Target, a Vibrio PAAR domain-containing protein: MSRSVITKGCKTTTGGMVLSGVSNLPLFHSPITQIGTQATCPACKKGIGTIEPLEPVPFTVDHVQAALEGDIVACGCPKGSNTVIANSQSMTVSKQSNGHITVFEPTR

Starting nanobody: QVQLVESGGGSVQAGGSLRLSCAASGVLSNLIGMGWFRQAPGKQREFVAAIRASTGRTYYADSVKGRFTITRDNAKNTMYLQMDSLKPEDTAVYYCNALILDPSANLSFYWGQGTQVTVSS

Predicted complex (target, then binder):
Amino acid sequence: MSRSVITKGCKTTTGGMVLSGVSNLPLFHSPITQIGTQATCPACKKGIGTIEPLEPVPFTVDHVQAALEGDIVACGCPKGSNTVIANSQSMTVSKQSNGHITVFEPTR
Amino acid sequence: QVQLVESGGGSVQAGGSLRLSCAASGVLSNLIGMGWFRQAPGKQREFVAAIRASTGRTYYADSVKGRFTITRDNAKNTMYLQMDSLKPEDTAVYYCNALILDPSANLSFYWGQGTQVTVSS
Repeated sequence: MSRSVITKGCKTTTGGMVLSGVSNLPLFHSPITQIGTQATCPACKKGIGTIEPLEPVPFTVDHVQAALEGDIVACGCPKGSNTVIANSQSMTVSKQSNGHITVFEPTR
Repeated sequence: QVQLVESGGGSVQAGGSLRLSCAASGVLSNLIGMGWFRQAPGKQREFVAAIRASTGRTYYADSVKGRFTITRDNAKNTMYLQMDSLKPEDTAVYYCNALILDPSANLSFYWGQGTQVTVSS
């Protein structure tokens, strides 16, 4: 199963947006981001939350797990209802049942 | 261990040119790309230019398009930034940056020490 890496400006399922990324080269059109980054949520009073992993993935950016499509925004909404959506031109990660992962660069 | 060393900074008058170099050593893993950032006093570090290692595709900040050119010499493991038509607004410390994917699936950003570019009017 492949999941795309999340970048600054990615949208969330409740209409929010990922607010920051790790300063990097814009080879992915926007800075890539990590677990613990904040995203907004217009659907709840809290209005903001941190990105938490859907599952552990041994793919990191500066030794912090990368945020991947489907990761959870821990805002004021029911847990799991607000998730991050990747842009189409990001790196992708495949995690296999044995724990091995493969990382693919964007084709363009 | 990966090291990036910038050179080529200095002072020029507006309209002048400079060429920055970034020599990379210790790169034993998958190099994703290299590039330049700059930071003027009291401002946040900002992106200038980048080049992807696999394709050679280049990327530029709008403020430098048409004036700056990034190139890479794979044989010398060195990246260059040719800066033409320099403006006082280009005055900053310029940092070389590299993005490397190591075998343990960690993306790391490596930074050079910075080189000062000063453009006087």

The site consisted mainly of target loops. The nanobody's framework and CDR2 met the stretch around target Leu27, CDR2 also reached the target's C-terminal tail, and CDR3 ran along target residues 59–63. All structures and effects were computed, not measured. Numbering is sequential along each chain, and residues belong to the binder unless marked as the target's.

Versus the starting design, p.Leu101Ile + p.Ser108Asn was predicted to be the weaker binder. Ile101 still packed against target Val103, and Asn108 only grazed the target. Arg52 gained a salt bridge to target Glu105, but Leu99 and Ala105 lost contact with target Phe28 and Phe59, respectively, suggesting poorer hydrophobic packing.

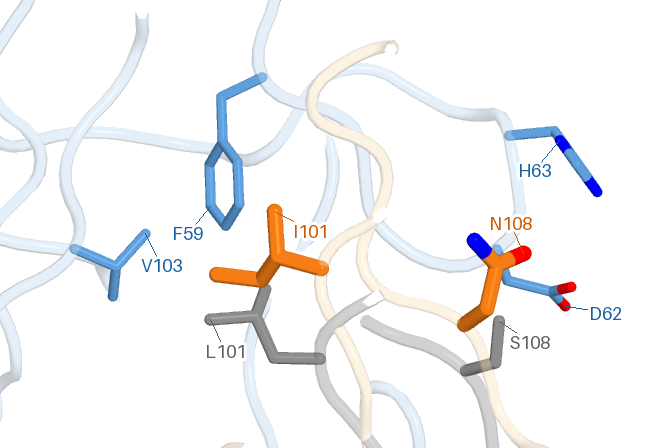
p.Leu101Ile + p.Ser108Asn (old side chains gray, new orange) with target Phe59, Asp62, His63 and Val103 (blue). These views use one predicted model apiece and draw its polar contacts as dashes; the text counts only contacts that most of the models share.

The computed outcome of p.Ala105Thr + p.Asn106Val was a large loss of engagement. No reliable complex was obtained. Valine could not reproduce the side-chain hydrogen bonds of Asn106 along target Thr60–His63, and two β-branched residues may have distorted CDR3.

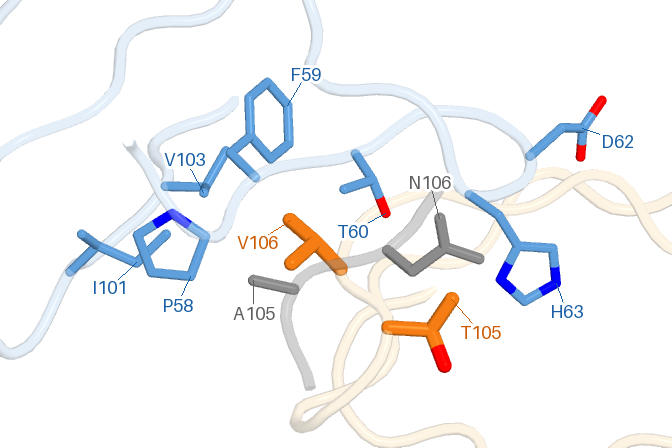
p.Ala105Thr + p.Asn106Val with target Phe59, Thr60, Asp62 and His63.

After p.Ala50Ser + p.Asn106Ser + p.Leu107His + p.Phe109Met, the modelled hold on the target was far looser, and the placement was uncertain. Leu107 had lain against target Phe59, Val61 and Met91, a nonpolar patch likely to suit histidine poorly, although no single mutation could be blamed.

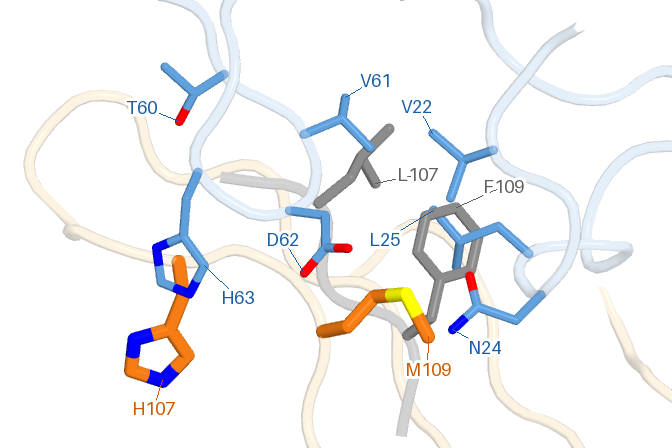
p.Leu107His and p.Phe109Met with target Val22, Leu25, Val61 and Asp62.

The predicted effect of p.Arg57Glu + p.Ser108Arg was favorable, and this variant became the working design. In CDR2, Glu57 hydrogen-bonded to target His29, whereas Arg57 had no stable partner. Arg108 only brushed target Asp62 and His63. Arg52 also shifted, gaining a salt bridge to target Glu105, so the benefit had several possible sources.

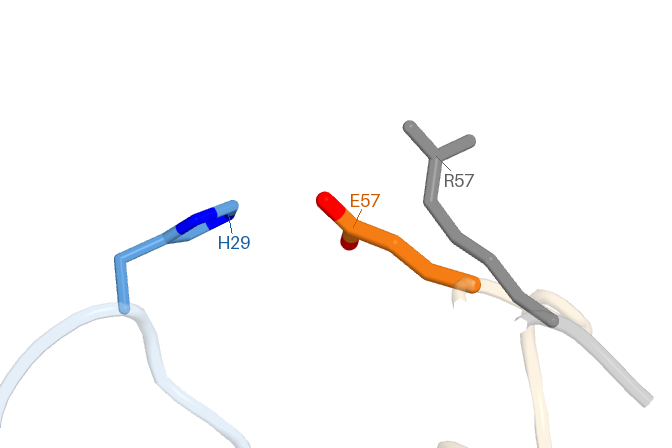
p.Arg57Glu with target His29.

Versus the working design, p.Tyr59Asn + p.Arg108Leu was predicted to bind about equally well and was not adopted. Asn59 replaced the tyrosine's packing and hydrogen bond at target Pro26–Leu27 with one hydrogen bond to the target Pro26 backbone. Leu108 packed against target His63, possibly compensating.

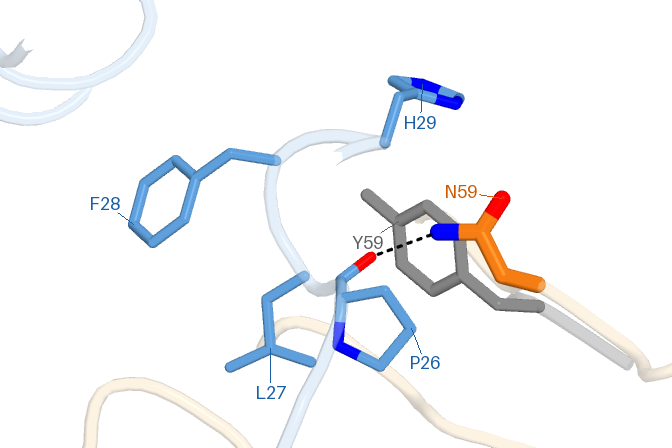
p.Tyr59Asn with target Pro26, Leu27, Phe28 and His29.

For p.Gly35Asp + p.Arg52Asn, the computed outcome was a large loss, with no dependable binding mode. Arg52 had linked the backbone of target Leu27 and Ser90 with target Phe28 and Glu105, a span probably beyond asparagine. Asp35 may also have forced a charge beside target Leu25.

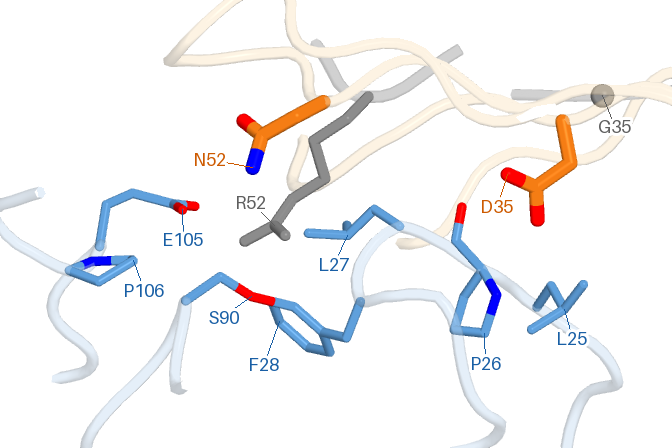
p.Gly35Asp + p.Arg52Asn with target Leu25, Leu27, Phe28, Ser90 and Glu105.

With p.Arg52Ala alone, the binder was expected to hold the target far more loosely. Alanine made only marginal contact with target Leu27 and Glu105, and both Ile32 and Leu107 left target Met91. A new salt bridge from Glu57 to target Arg108 did not compensate. The long arginine side chain therefore appeared to anchor the wider interface.

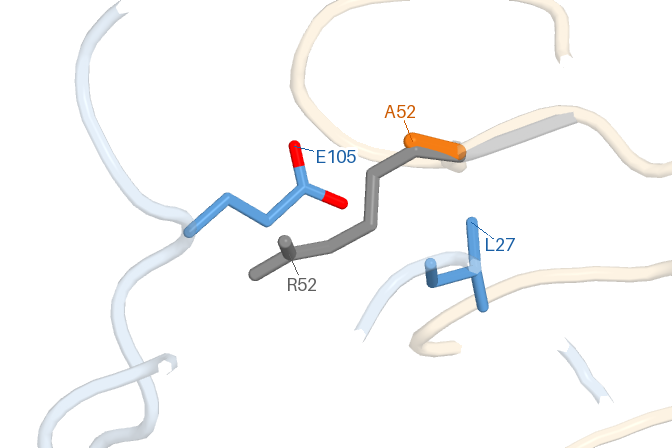
p.Arg52Ala with target Leu27 and Glu105, the old binder superimposed on the new pose.

The modelled effect of p.Ile32Met + p.Ala53Ser + p.Thr55Asp + p.Phe109Tyr was detrimental. Tyr109 added a hydrogen bond to target Ser23 but stopped packing against target Asn24 and Asp62. Met32 lost target Met91, Asp55 only skimmed the target's tail, and Arg52 lost its bonds to target Ser90 and Glu105. These contributions could not be separated.

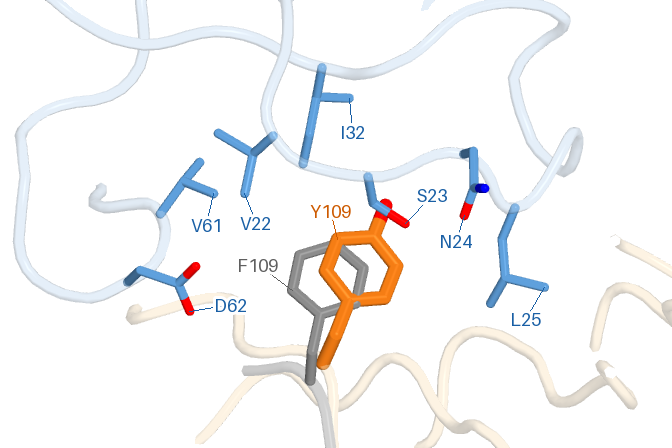
p.Phe109Tyr with target Val22, Ser23, Asn24, Leu25 and Asp62.

The p.Arg52Leu + p.Leu107Ile + p.Arg108Thr + p.Phe109Gln variant was predicted to be a much weaker binder and could not be placed reliably. Removing Arg52 might have sufficed, but the variant also reshaped Leu107 and put a polar amide where Phe109 had covered target Val22 and Leu25.

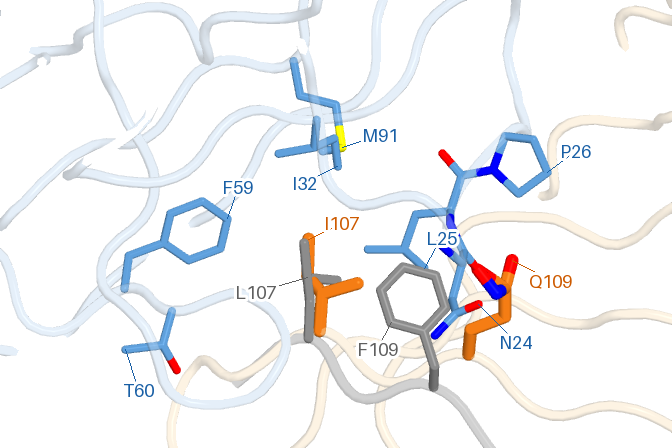
p.Leu107Ile and p.Phe109Gln with target Leu25, Phe59, Thr60 and Met91.

For p.Ile32Thr + p.Leu101Ile, the computed outcome was a large loss of engagement, without a credible complex. Ile32 in CDR1 had packed against target Met91 and Glu105, and Leu101 against target Phe59 and Val103. A smaller, more polar side chain at one position and altered branching at the other may have loosened both contacts.

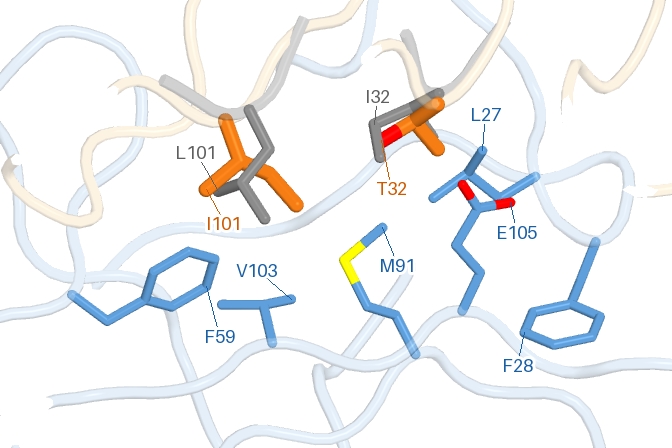
p.Ile32Thr + p.Leu101Ile with target Phe59, Met91, Val103 and Glu105.

After p.Ile32Ser, the modelled hold was looser than that of the working design. Serine hydrogen-bonded to target Glu105 but gave up the isoleucine's packing, while Asn97 and Leu99 lost contact with target Leu25 and Leu27, respectively. Nonpolar bulk seemed more valuable here than a hydrogen bond.

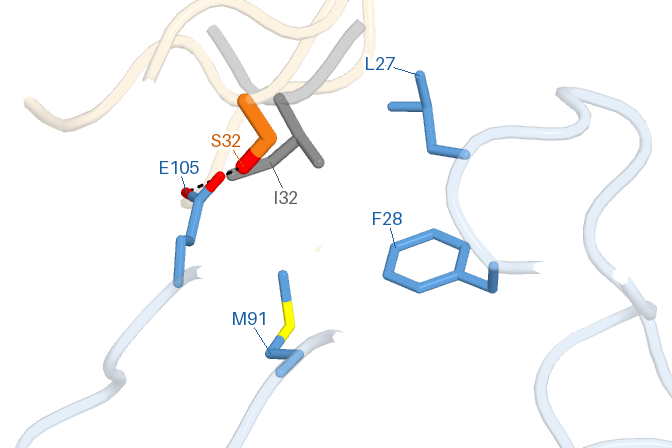
p.Ile32Ser with target Leu27, Phe28, Met91 and Glu105.

The predicted effect of p.Thr55Asp alone was favorable, and it was carried forward. Thr55 had packed against target Pro106 and Arg108; Asp55 kept the latter contact and added a backbone hydrogen bond there. Its negative charge plausibly suited that basic residue, although no salt bridge formed. The gain came despite Arg52 losing its bonds to target Ser90 and Glu105, and showed that the earlier four-mutation variant had masked a useful change.

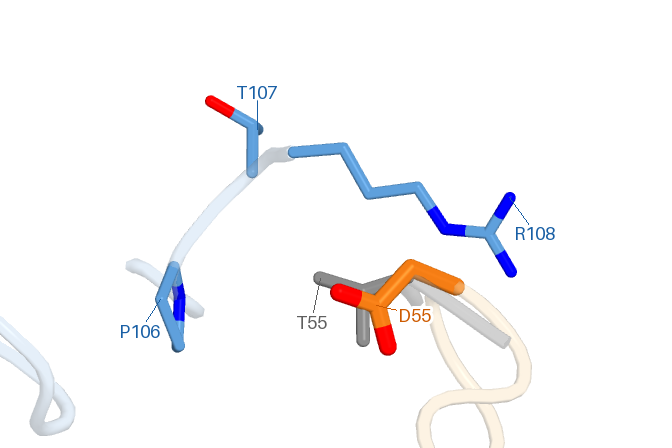
p.Thr55Asp with target Pro106, Thr107 and Arg108.

Versus the working design, p.Ser29Gly + p.Ala53Trp + p.Ser54Asn + p.Asn106Asp was predicted to be the stronger binder and replaced it. Asp106 kept a hydrogen bond to target Thr60 and added bonds to target His63 and the Asp62–His63 backbone. Asn54 packed against target Glu105 and bonded to the target Pro106 backbone, while Glu57 gained a salt bridge to target Arg108. Gly29 and Trp53 made no lasting contact, and no mutation could be credited individually.

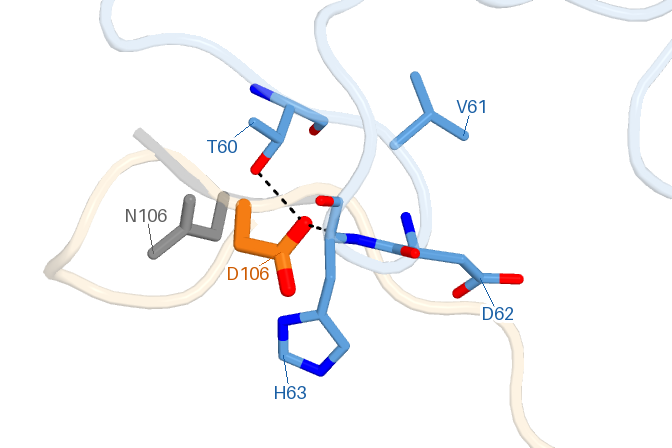
p.Asn106Asp with target Thr60, Val61, Asp62 and His63.

The computed outcome of p.Leu28Thr + p.Trp53Ser + p.Asn54Ser + p.Glu57Arg was a loss. Positions 28 and 53 stayed clear of the target, and Ser54 preserved the contacts of Asn54. The charge reversal at 57 was the likeliest cause: it removed the salt bridge to target Arg108, and Asp55 also lost its hydrogen bond to that residue.

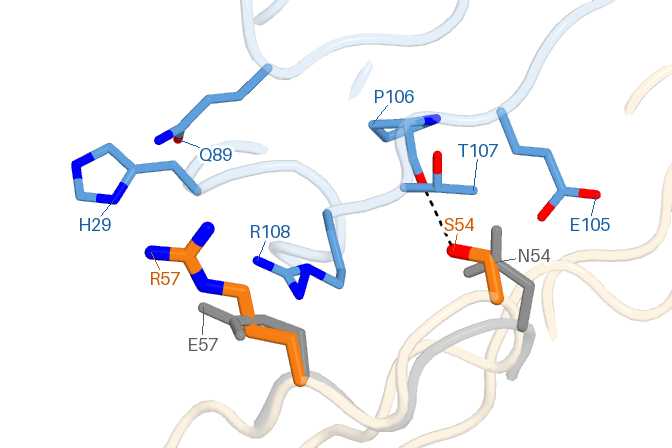
p.Asn54Ser and p.Glu57Arg with target Gln89, Glu105, Pro106 and Arg108.

After p.Leu99Phe + p.Arg108Pro, the binder was expected to hold on far more loosely, and no trustworthy pose emerged. Phenylalanine may have crowded the space Leu99 occupied against target Leu27 and Ile32. Proline removed the bonds that Arg108 by then made to target Asp62 and His63, and may have strained the neighboring CDR3 backbone.

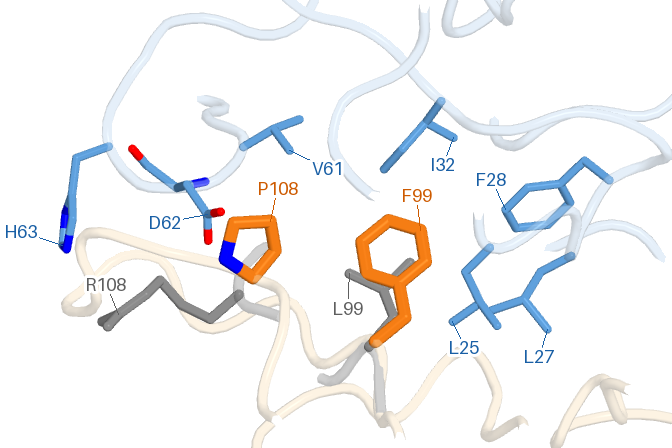
p.Leu99Phe + p.Arg108Pro superimposed on the earlier pose, with target Leu27, Ile32, Asp62 and His63.

The modelled effect of p.Gly56Tyr + p.Arg108Tyr was favorable, and both were retained. Tyr56, like glycine, only grazed target Arg108. Tyr108 packed against target His63 without the arginine's polar bonds. Phe109 gained packing on target Asp62 and Asp106 shifted a backbone contact to target Thr60, while Ala105 lost its contacts. These exchanges did not clearly explain the gain.

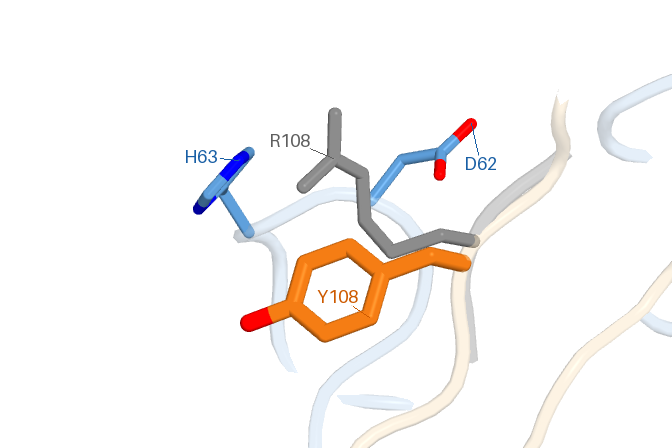
p.Arg108Tyr with target Asp62 and His63.

This variant was the best overall, with a confidently modelled interface and far stronger predicted binding than the start. It carried p.Ser29Gly + p.Ala53Trp + p.Ser54Asn + p.Thr55Asp + p.Gly56Tyr + p.Arg57Glu + p.Asn106Asp + p.Ser108Tyr.

Final sequence: QVQLVESGGGSVQAGGSLRLSCAASGVLGNLIGMGWFRQAPGKQREFVAAIRWNDYETYYADSVKGRFTITRDNAKNTMYLQMDSLKPEDTAVYYCNALILDPSADLYFYWGQGTQVTVSS

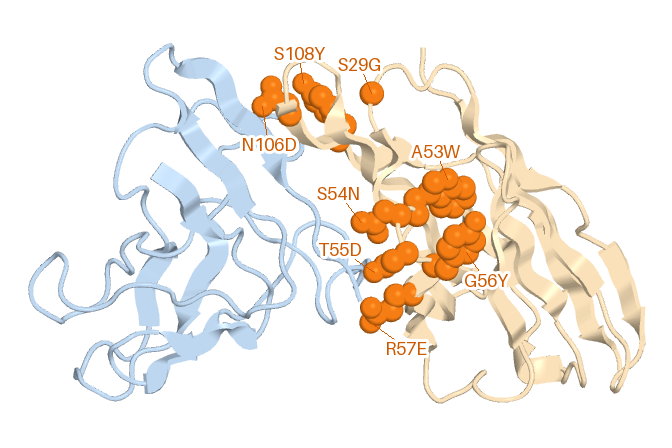
The final complex, with the target pale blue, the binder pale orange and side chains differing from the start as orange spheres.

Overall, the predictions favored arginine at 52, reaching the target Leu27 backbone and Phe28, nonpolar bulk at 32, and acidic residues at 55 and 57 facing target Arg108. In CDR3, on evidence from combined mutations only, they favored keeping Leu99, Leu101, Leu107 and Phe109 against the target's hydrophobic patches, with aspartate or asparagine at 106 bonding to target Thr60. Position 108 accommodated arginine, leucine or tyrosine beside target His63. The changes to avoid were shortening Arg52, making position 32 small and polar and, less certainly, placing a positive charge at 57, polar residues at 107 or 109, or proline at 108.